Designing a nanobody against UPF0235 protein DEF51_31110

How does a binder hold a surface where long, flexible, positively charged side chains lie among hydrophobic groups and exposed backbone? That is the problem at this site on the bacterial UPF0235 protein DEF51_31110, approached here with a nanobody (VHH). All structures are computed, and each reported change in binding is a model's assessment of the interface, not a measurement.

Target sequence, possibly one domain of the protein: MSLSIEATRTGCAFRVRVSPRASRDAIGGAHDGALKVALTAPPVEGAANAALVKLLAKRFGVSKSAVRIVSGESSRNKRVEVDGVSPDQARRSL

Starting nanobody: QVQLVESGGGLVQAGGSLRLSCTASGYKELFSIMAWYRQAPGKERELVAAIGIAGNAKYADSVKGRFTISRDNTKNTVSLQMDSLKPEDTAVYYCNAKNLSLYTGKEIDFWGQGTQVTVSS

Predicted starting complex, target first:
Amino acid sequence: MSLSIEATRTGCAFRVRVSPRASRDAIGGAHDGALKVALTAPPVEGAANAALVKLLAKRFGVSKSAVRIVSGESSRNKRVEVDGVSPDQARRSL
Amino acid sequence: QVQLVESGGGLVQAGGSLRLSCTASGYKELFSIMAWYRQAPGKERELVAAIGIAGNAKYADSVKGRFTISRDNTKNTVSLQMDSLKPEDTAVYYCNAKNLSLYTGKEIDFWGQGTQVTVSS
């Protein structure tokens, strides 16, 4: 199933499934409508969340403040919003 | 193969305007950052302007208020509108596009061949 991306007032939103303690940071496609993301960061809440925000901000070429985890801060299953990036632009970037 | 092709350079009198354009081909994704650099004779290449997918732009101090960068994500095109040109703006202008590789997590970038801009007094 392809990545499910929703429009927001200021950009887009999508679900993310995080795999911590990976051998490298990578964006690994979609599963069940969610983006799979591997992170080298340890599975401590703040470290993995910061690494996710940094990786996505770098992928979209936006500031870290444009990328927010809006739910699932303590879960491997997260919802992320990205400001200034439309759903179509996000699909072409992920 | 990814190719960046610049156009729009030339000779212009001081105070005039030029619009540079750069179209990327051979790449199916959006670039994280598209940018313009310039290099005058005897000087190092310097960043002029950069723009992200969201349209978020940054400029060198020397061009703020005179140059405007924009990108067209449907055409994979980046443009630089250059107004109020000065002889000091004379340089070869290079298109640059950067991405973060999804598979390796490493930055990759591509460069155009350059287009000459000459501003006469």
């Amino acid at each position: 199933m392809s990545l499910s991306i929703e429009a927001t007032r200021t950009g887009c939103a999508f679900r993310v499934r995080v795999s911590p303690r990976a051998s490298r940071d990578a964006i690994g496609g979609a599963h069940d409508g969610a983006l799979k993301v591997a992170l080298t960061a340890p599975p401590v809440e703040g470290a993995a969340n910061a690494a996710l925000v940094k990786l996505l901000a770098k992928r979209f070429g936006v500031s870290k403040s444009a990328v927010r985890i809006v739910s699932g801060e303590s879960s491997r299953n997260k919802r992320v919003e990205v400001d200034g990036v439309s759903p179509d632009q996000a699909r072409r970037s992920l | 193969q990814v190719q960046l092709v610049e156009s729009g350079g030339g000779l212009v009198q001081a105070g005039g305007s030029l619009r540079l354009s750069c179209t990327a081909s051979g790449y199916k994704e959006l670039f994280s950052i598209m940018a313009w650099y310039r290099q005058a004779p005897g000087k190092e290449r310097e960043l002029v302007a950069a723009i992200g997918i969201a349209g978020n732009a940054k400029y060198a101090d020397s061009v703020k208020g005179r140059f405007t960068i924009s990108r067209d994500n449907t055409k994979n095109t980046v443009s630089l509108q250059m107004d109020s040109l000065k002889p000091e703006d004379t340089a070869v202008y290079y298109c640059n596009a950067k991405n973060l590789s999804l598979y390796t997590g490493k930055e990759i970038d591509f460069w155009g061949q350059g287009t000459q801009v000459t501003v006469s007094s």

Numbering runs sequentially along each chain, not by an antibody scheme. Target residues are always marked as such, and all others belong to the nanobody, whose binding loops are CDR1, CDR2 and CDR3. Each variant is built from and compared with the reference, the best design so far, which is initially the starting nanobody.

1. What happens with N56→D in CDR2 and L102→T in CDR3? The variant comes out far behind in the prediction. In the reference, N56 hydrogen-bonds to the backbone of target G61 and rests against target V62, while L102 lies against target I27, R59 and L94. The variant cannot be placed reliably. Aspartate lacks the amide's hydrogen-bond donor and threonine offers less hydrophobic surface, so either could be responsible.

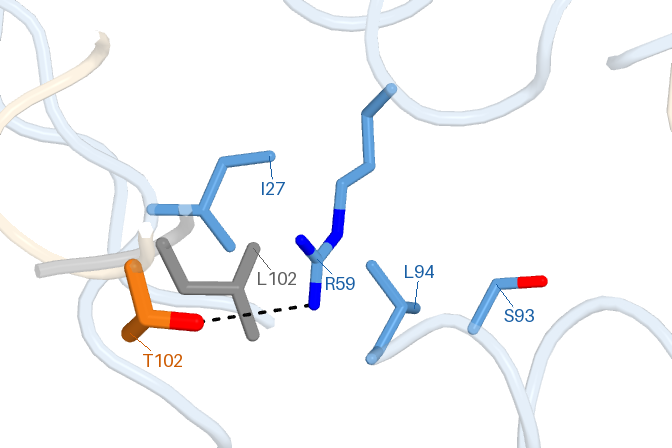
L102→T with target I27, R59, S93 and L94; in close-ups the old side chain is gray, the new one orange and the target's residues blue. Dashes in these pictures mark polar contacts in a single prediction; the discussion ignores those that don't recur across predictions.

2. How does L30→E in CDR1 fare? It ranks worse. L30 leans on the helix bearing target Q89 and R92 and shares a backbone hydrogen bond with that arginine. With glutamate, the binding position becomes uncertain. A nearby arginine does not guarantee a salt bridge, and leucine's nonpolar surface may suit the stems of these side chains better.

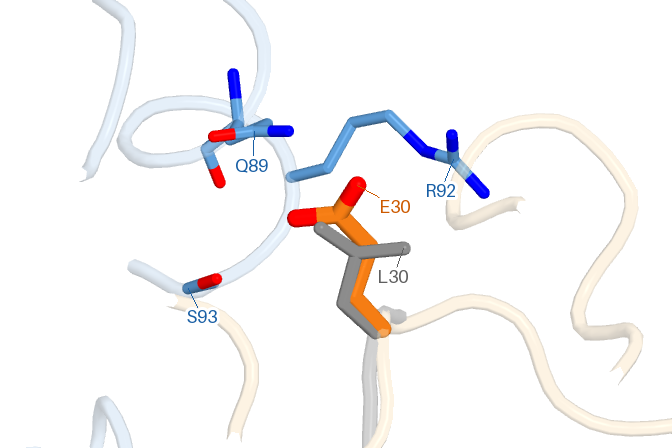
L30→E, overlaid on the reference pose, with target Q89, R92 and S93.

3. What does G52→Q do in CDR2? The prediction puts it behind. G52 only grazes target F60 and G61, whereas glutamine rests on target G61 and hydrogen-bonds to its backbone. However, I33 loses contact with that glycine, and I53 loses both its backbone hydrogen bond with target F60 and its contact with target V85. The added side chain seems to displace its neighbors.

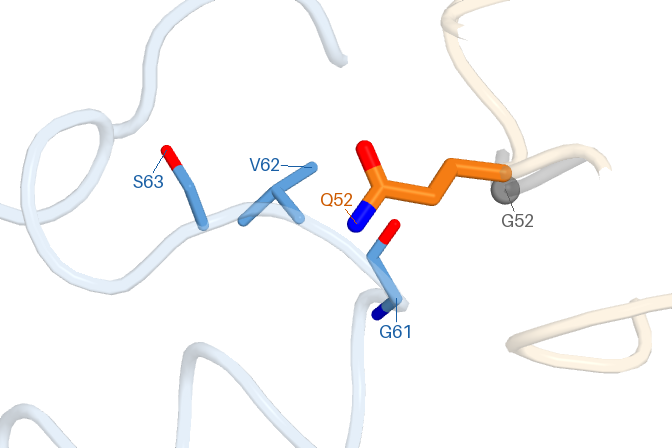
G52→Q with target G61, V62 and S63.

4. What about G52→H together with I53→W, both in CDR2? This pair ranks far worse. I53 normally nestles among target F60, V85 and Q89, with G52 close beside it, and the variant has no dependable placement. The rings plausibly crowd a close-fitting spot, though their effects cannot be separated.

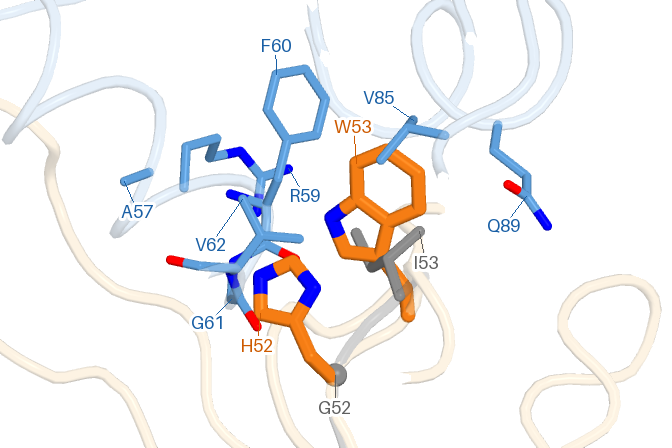
G52→H and I53→W, overlaid on the reference pose, with target A57, R59, F60, G61, V62, V85 and Q89.

5. Where does A54→E in CDR2 land? It falls far behind in the prediction. A54 sits against target G84, a loop residue without a side chain, so the approach is to the backbone itself. The model finds no convincing arrangement with glutamate, which may be too long or too polar for this space.

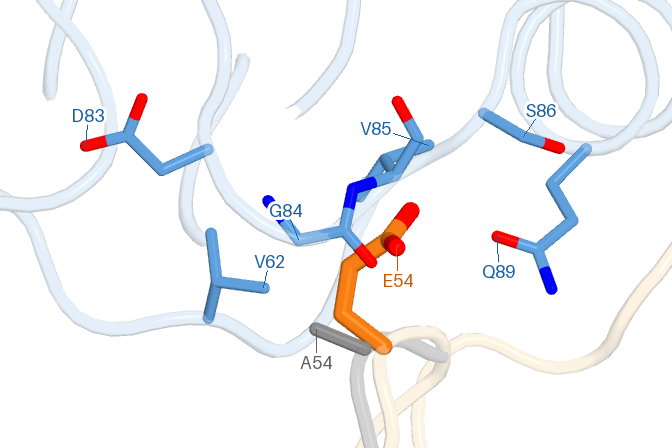
A54→E, overlaid on the reference pose, with target V62, D83, G84, V85, S86 and Q89.

6. What follows from N99→L in CDR3? The variant ranks better and becomes the reference. N99 hydrogen-bonds to target R59, while leucine merely brushes it. Losing a bond does not explain the gain. Leucine might favor a useful loop shape or avoid the cost of stripping water from a polar group.

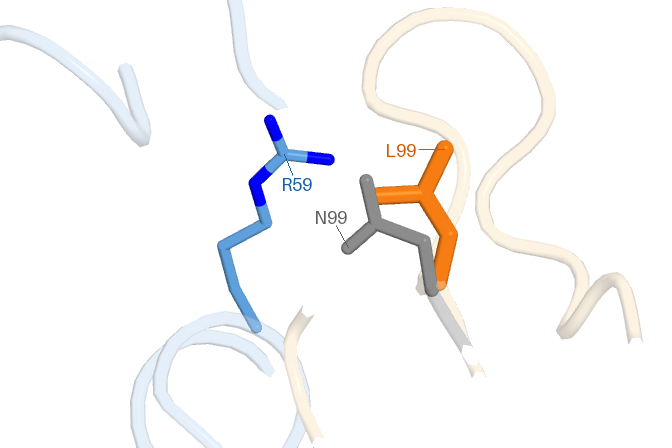
N99→L with target R59.

7. With L99 in place, how does A54→S in CDR2 compare? It ranks far worse. Serine adds just a hydroxyl to the methyl group that meets target G84, yet the complex can no longer be modelled with confidence. Taken with the glutamate result, this suggests that polarity matters here as well as size.

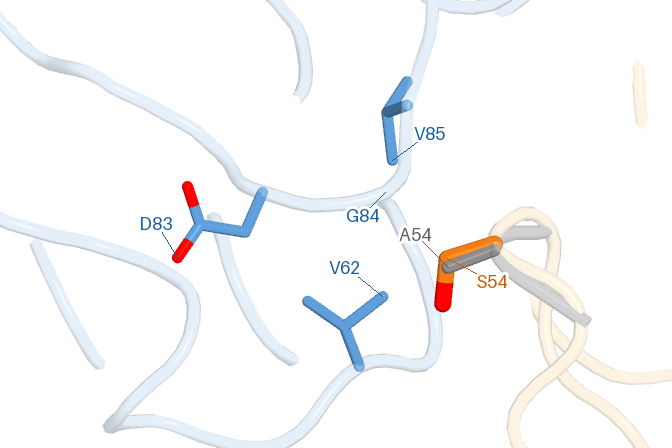
A54→S, overlaid on the reference pose, with target V62, D83, G84 and V85.

8. What is the effect of E29→Y in CDR1 with I53→L in CDR2? The pair comes out far behind in the prediction. In the reference, E29 forms a salt bridge with target R59 and touches target R92, and I53 fits against target F60, V85 and Q89. The variant's position is unresolved. Tyrosine replaces a charge with a ring and leucine moves the side chain's branch point, but neither can be singled out.

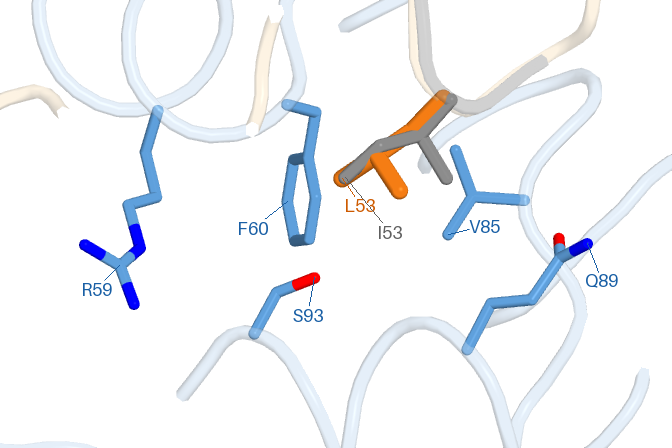
I53→L, overlaid on the reference pose, with target R59, F60, V85, Q89 and S93.

9. And I53→R alone, in CDR2? Its ranking is far worse. No reliable complex emerges to replace isoleucine's fit against target F60 and V85. A long, charged side chain is probably a poor match for this largely hydrophobic patch, especially with target arginines nearby.

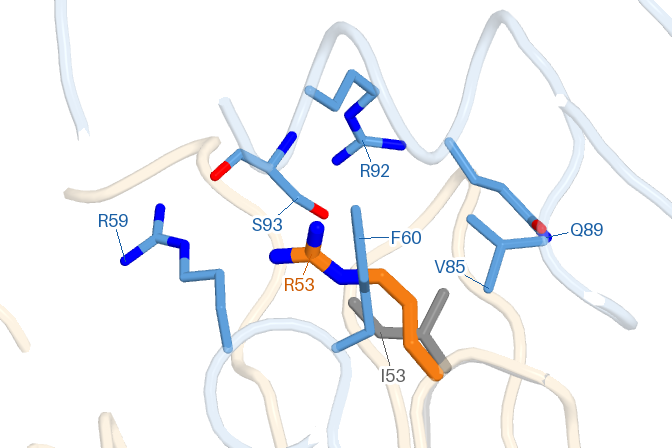
I53→R, overlaid on the reference pose, with target R59, F60, V85, Q89, R92 and S93.

10. How is L30→R in CDR1 judged? The prediction places it far behind. Arginine would bring a positive charge to where leucine meets target Q89 and R92, and the model cannot settle on a binding position. Repulsion may contribute, but glutamate also loses here, so the simpler inference is that the position prefers a nonpolar side chain.

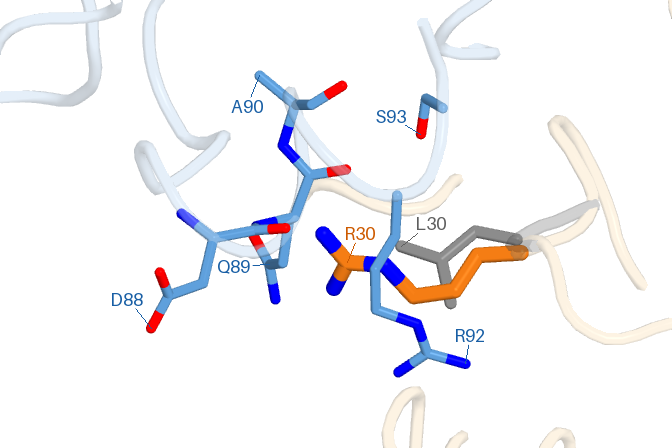
L30→R, overlaid on the reference pose, with target D88, Q89, A90, R92 and S93.

11. What comes of reversing a charge with K28→E in CDR1? It ranks far worse. K28 has only glancing contact with target R92, and the variant yields no trustworthy arrangement. The contacts do not account for this, since an acid might be expected to suit a neighboring arginine.

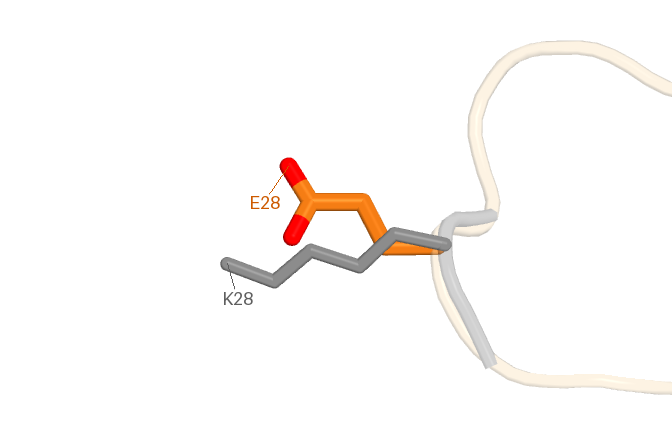
K28→E, overlaid on the reference pose, with no target residue near enough to be drawn.

12. How does E29→G in CDR1 turn out? It comes out ahead in the prediction and is carried forward alongside L99. The salt bridge to target R59 disappears, contact with target R92 becomes faint, and L102 no longer rests on target L94. These losses do not explain the improvement. Glycine may let CDR1 adopt a backbone shape that is harder for other residues to reach.

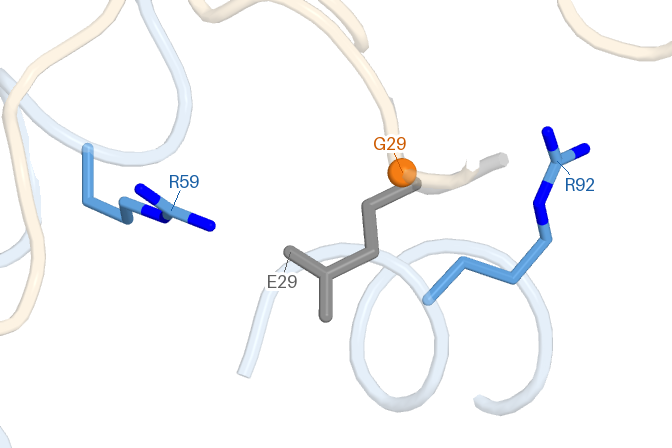
E29→G with target R59 and R92.

13. What does L102→Y in CDR3 bring? The variant ranks far worse. In the current reference, L102 lies against target I27 and R59 and makes a backbone hydrogen bond with target I27. Tyrosine still touches that isoleucine but gives up the bond and the arginine contact. L30 regains its backbone bond with target R92, evidently without compensating. Leucine's size and shape appear to seat this loop better.

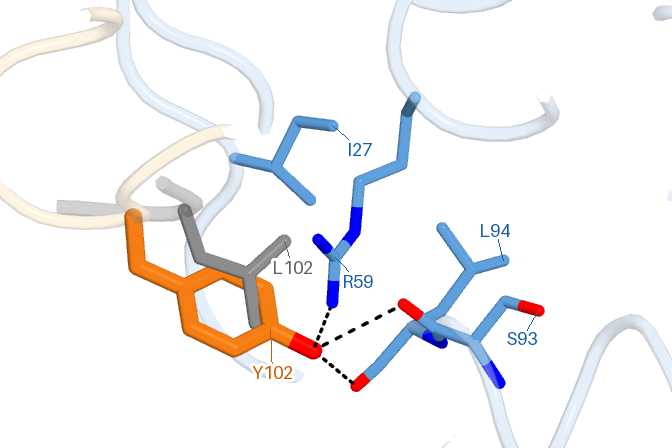
L102→Y with target I27, R59, S93 and L94.

14. How do Y103→T and T104→D perform together in CDR3? They come out ahead in the prediction, and both join the reference. The backbone of Y103 hydrogen-bonds to target R24, whereas T103 only skims target R24, D25 and A26. At position 104, faint contact with target R24 and D25 gives way to aspartate resting against target R24. Charge attraction could help, but no salt bridge is seen, and neither substitution can take sole credit.

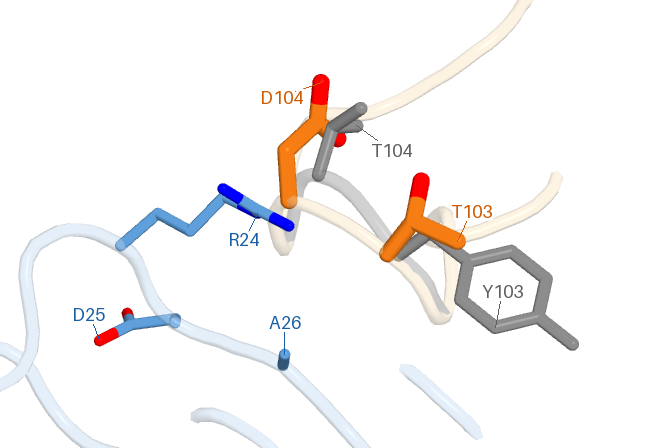
Y103→T and T104→D with target R24, D25 and A26.

15. What is the result of I53→T in CDR2? It ranks far worse. Threonine branches like isoleucine but is shorter and carries a hydroxyl, and the variant is not placed with any certainty. Branching alone seems insufficient beside target F60, V85 and Q89, where isoleucine's hydrophobic bulk probably counts too.

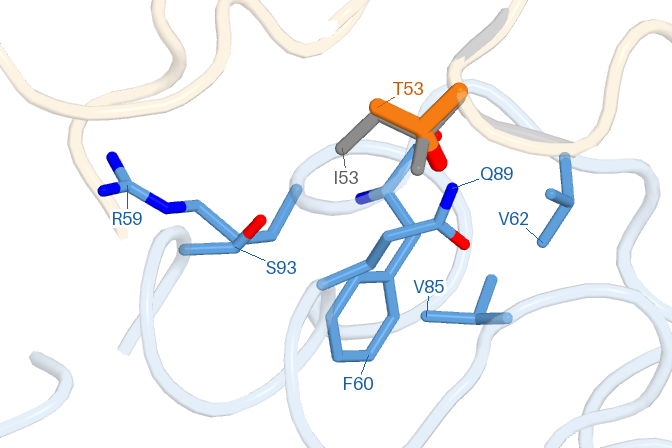
I53→T, overlaid on the reference pose, with target R59, F60, V62, V85, Q89 and S93.

16. What happens when A54→T in CDR2 accompanies T103→Y in CDR3? The combination finishes far behind in the prediction. T54 keeps alanine's contact with target G84 and also reaches target V62 and V85. Meanwhile I53 loses its backbone bond with target F60 and its contact with target V85, and N56 comes away from target V62. The restored Y103 only brushes target A26, where threonine also skims target R24 and D25. Crowding of CDR2 would fit the other results at position 54, though the tyrosine may contribute.

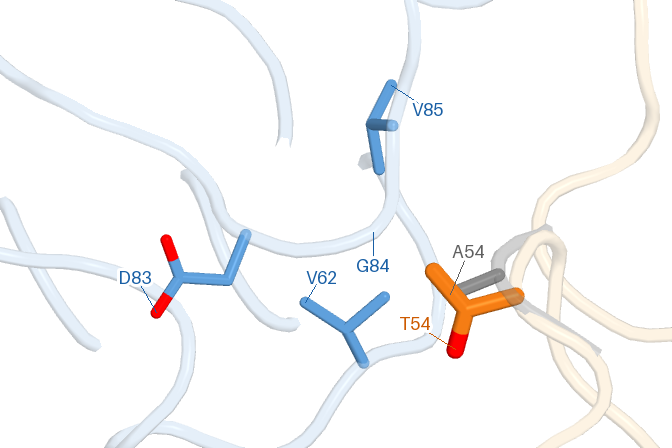
A54→T with target V62, D83, G84 and V85.

17. Where do S32→V in CDR1 and L99→K in CDR3 leave the design? It ranks far worse. S32 hydrogen-bonds to the backbone of target K58 and R59, and L99 lightly touches target R59. The variant's placement is unreliable. Valine has no hydroxyl for those bonds and lysine brings positive charge near an arginine, so either or both could be at fault.

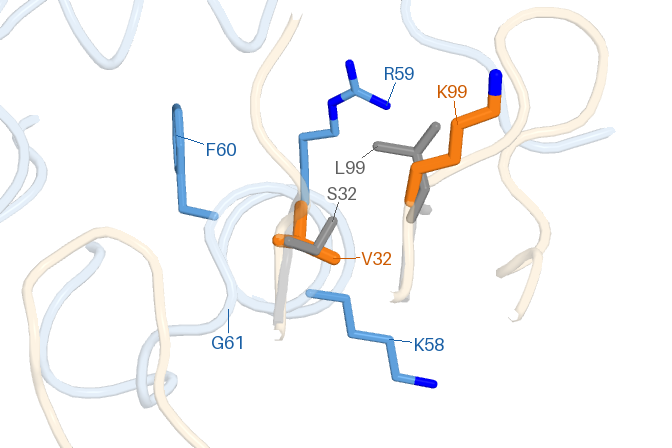
S32→V and L99→K, overlaid on the reference pose, with target K58, R59, F60 and G61.

The best design overall is variant 14, carrying E29→G, N99→L, Y103→T and T104→D. It ranks far better than the starting nanobody, and its interface is predicted with confidence.

Final nanobody: QVQLVESGGGLVQAGGSLRLSCTASGYKGLFSIMAWYRQAPGKERELVAAIGIAGNAKYADSVKGRFTISRDNTKNTVSLQMDSLKPEDTAVYYCNAKLLSLTDGKEIDFWGQGTQVTVSS

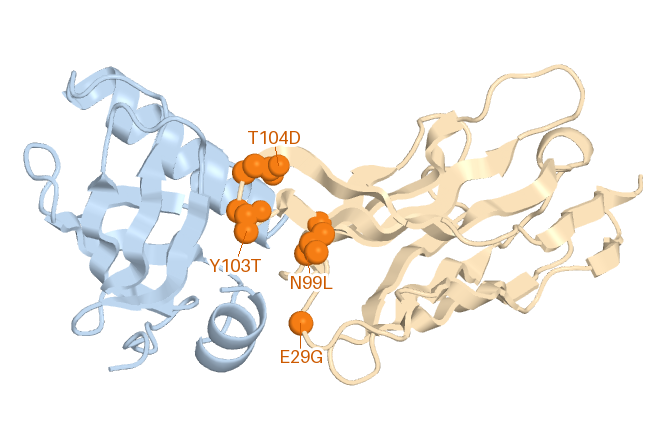
The whole final complex, with the target pale blue, the nanobody pale orange and side chains that differ from the start as orange spheres.

What does this target want from a binder? The predictions favor close-fitting hydrophobic side chains: I53 against target F60, V85 and Q89, L30 against target Q89 and R92, and L102 against target I27 and R59. Beside I53, they favor glycine at 52 and alanine at 54. L100, never varied, covers target L55, K58 and R59.

Hydrogen bonds involving backbone run throughout the modelled interface. S32 and N56 reach the backbone around target K58 to G61, while I53, L102 and G105 pair backbone to backbone with target F60, I27 and D25, respectively. Y27 also hydrogen-bonds to target R59. The predictions further favor glycine at 29, leucine at 99, lysine over glutamate at 28, and T103 with D104 near target R24.

By the same predictions, avoid charge at 30, charged or polar side chains at 53 and 54, added bulk at 52 and tyrosine at 102. Although the site is rich in positive charge, the computed rankings generally favor snug nonpolar contacts and intact backbone bonds over simply adding acidic residues.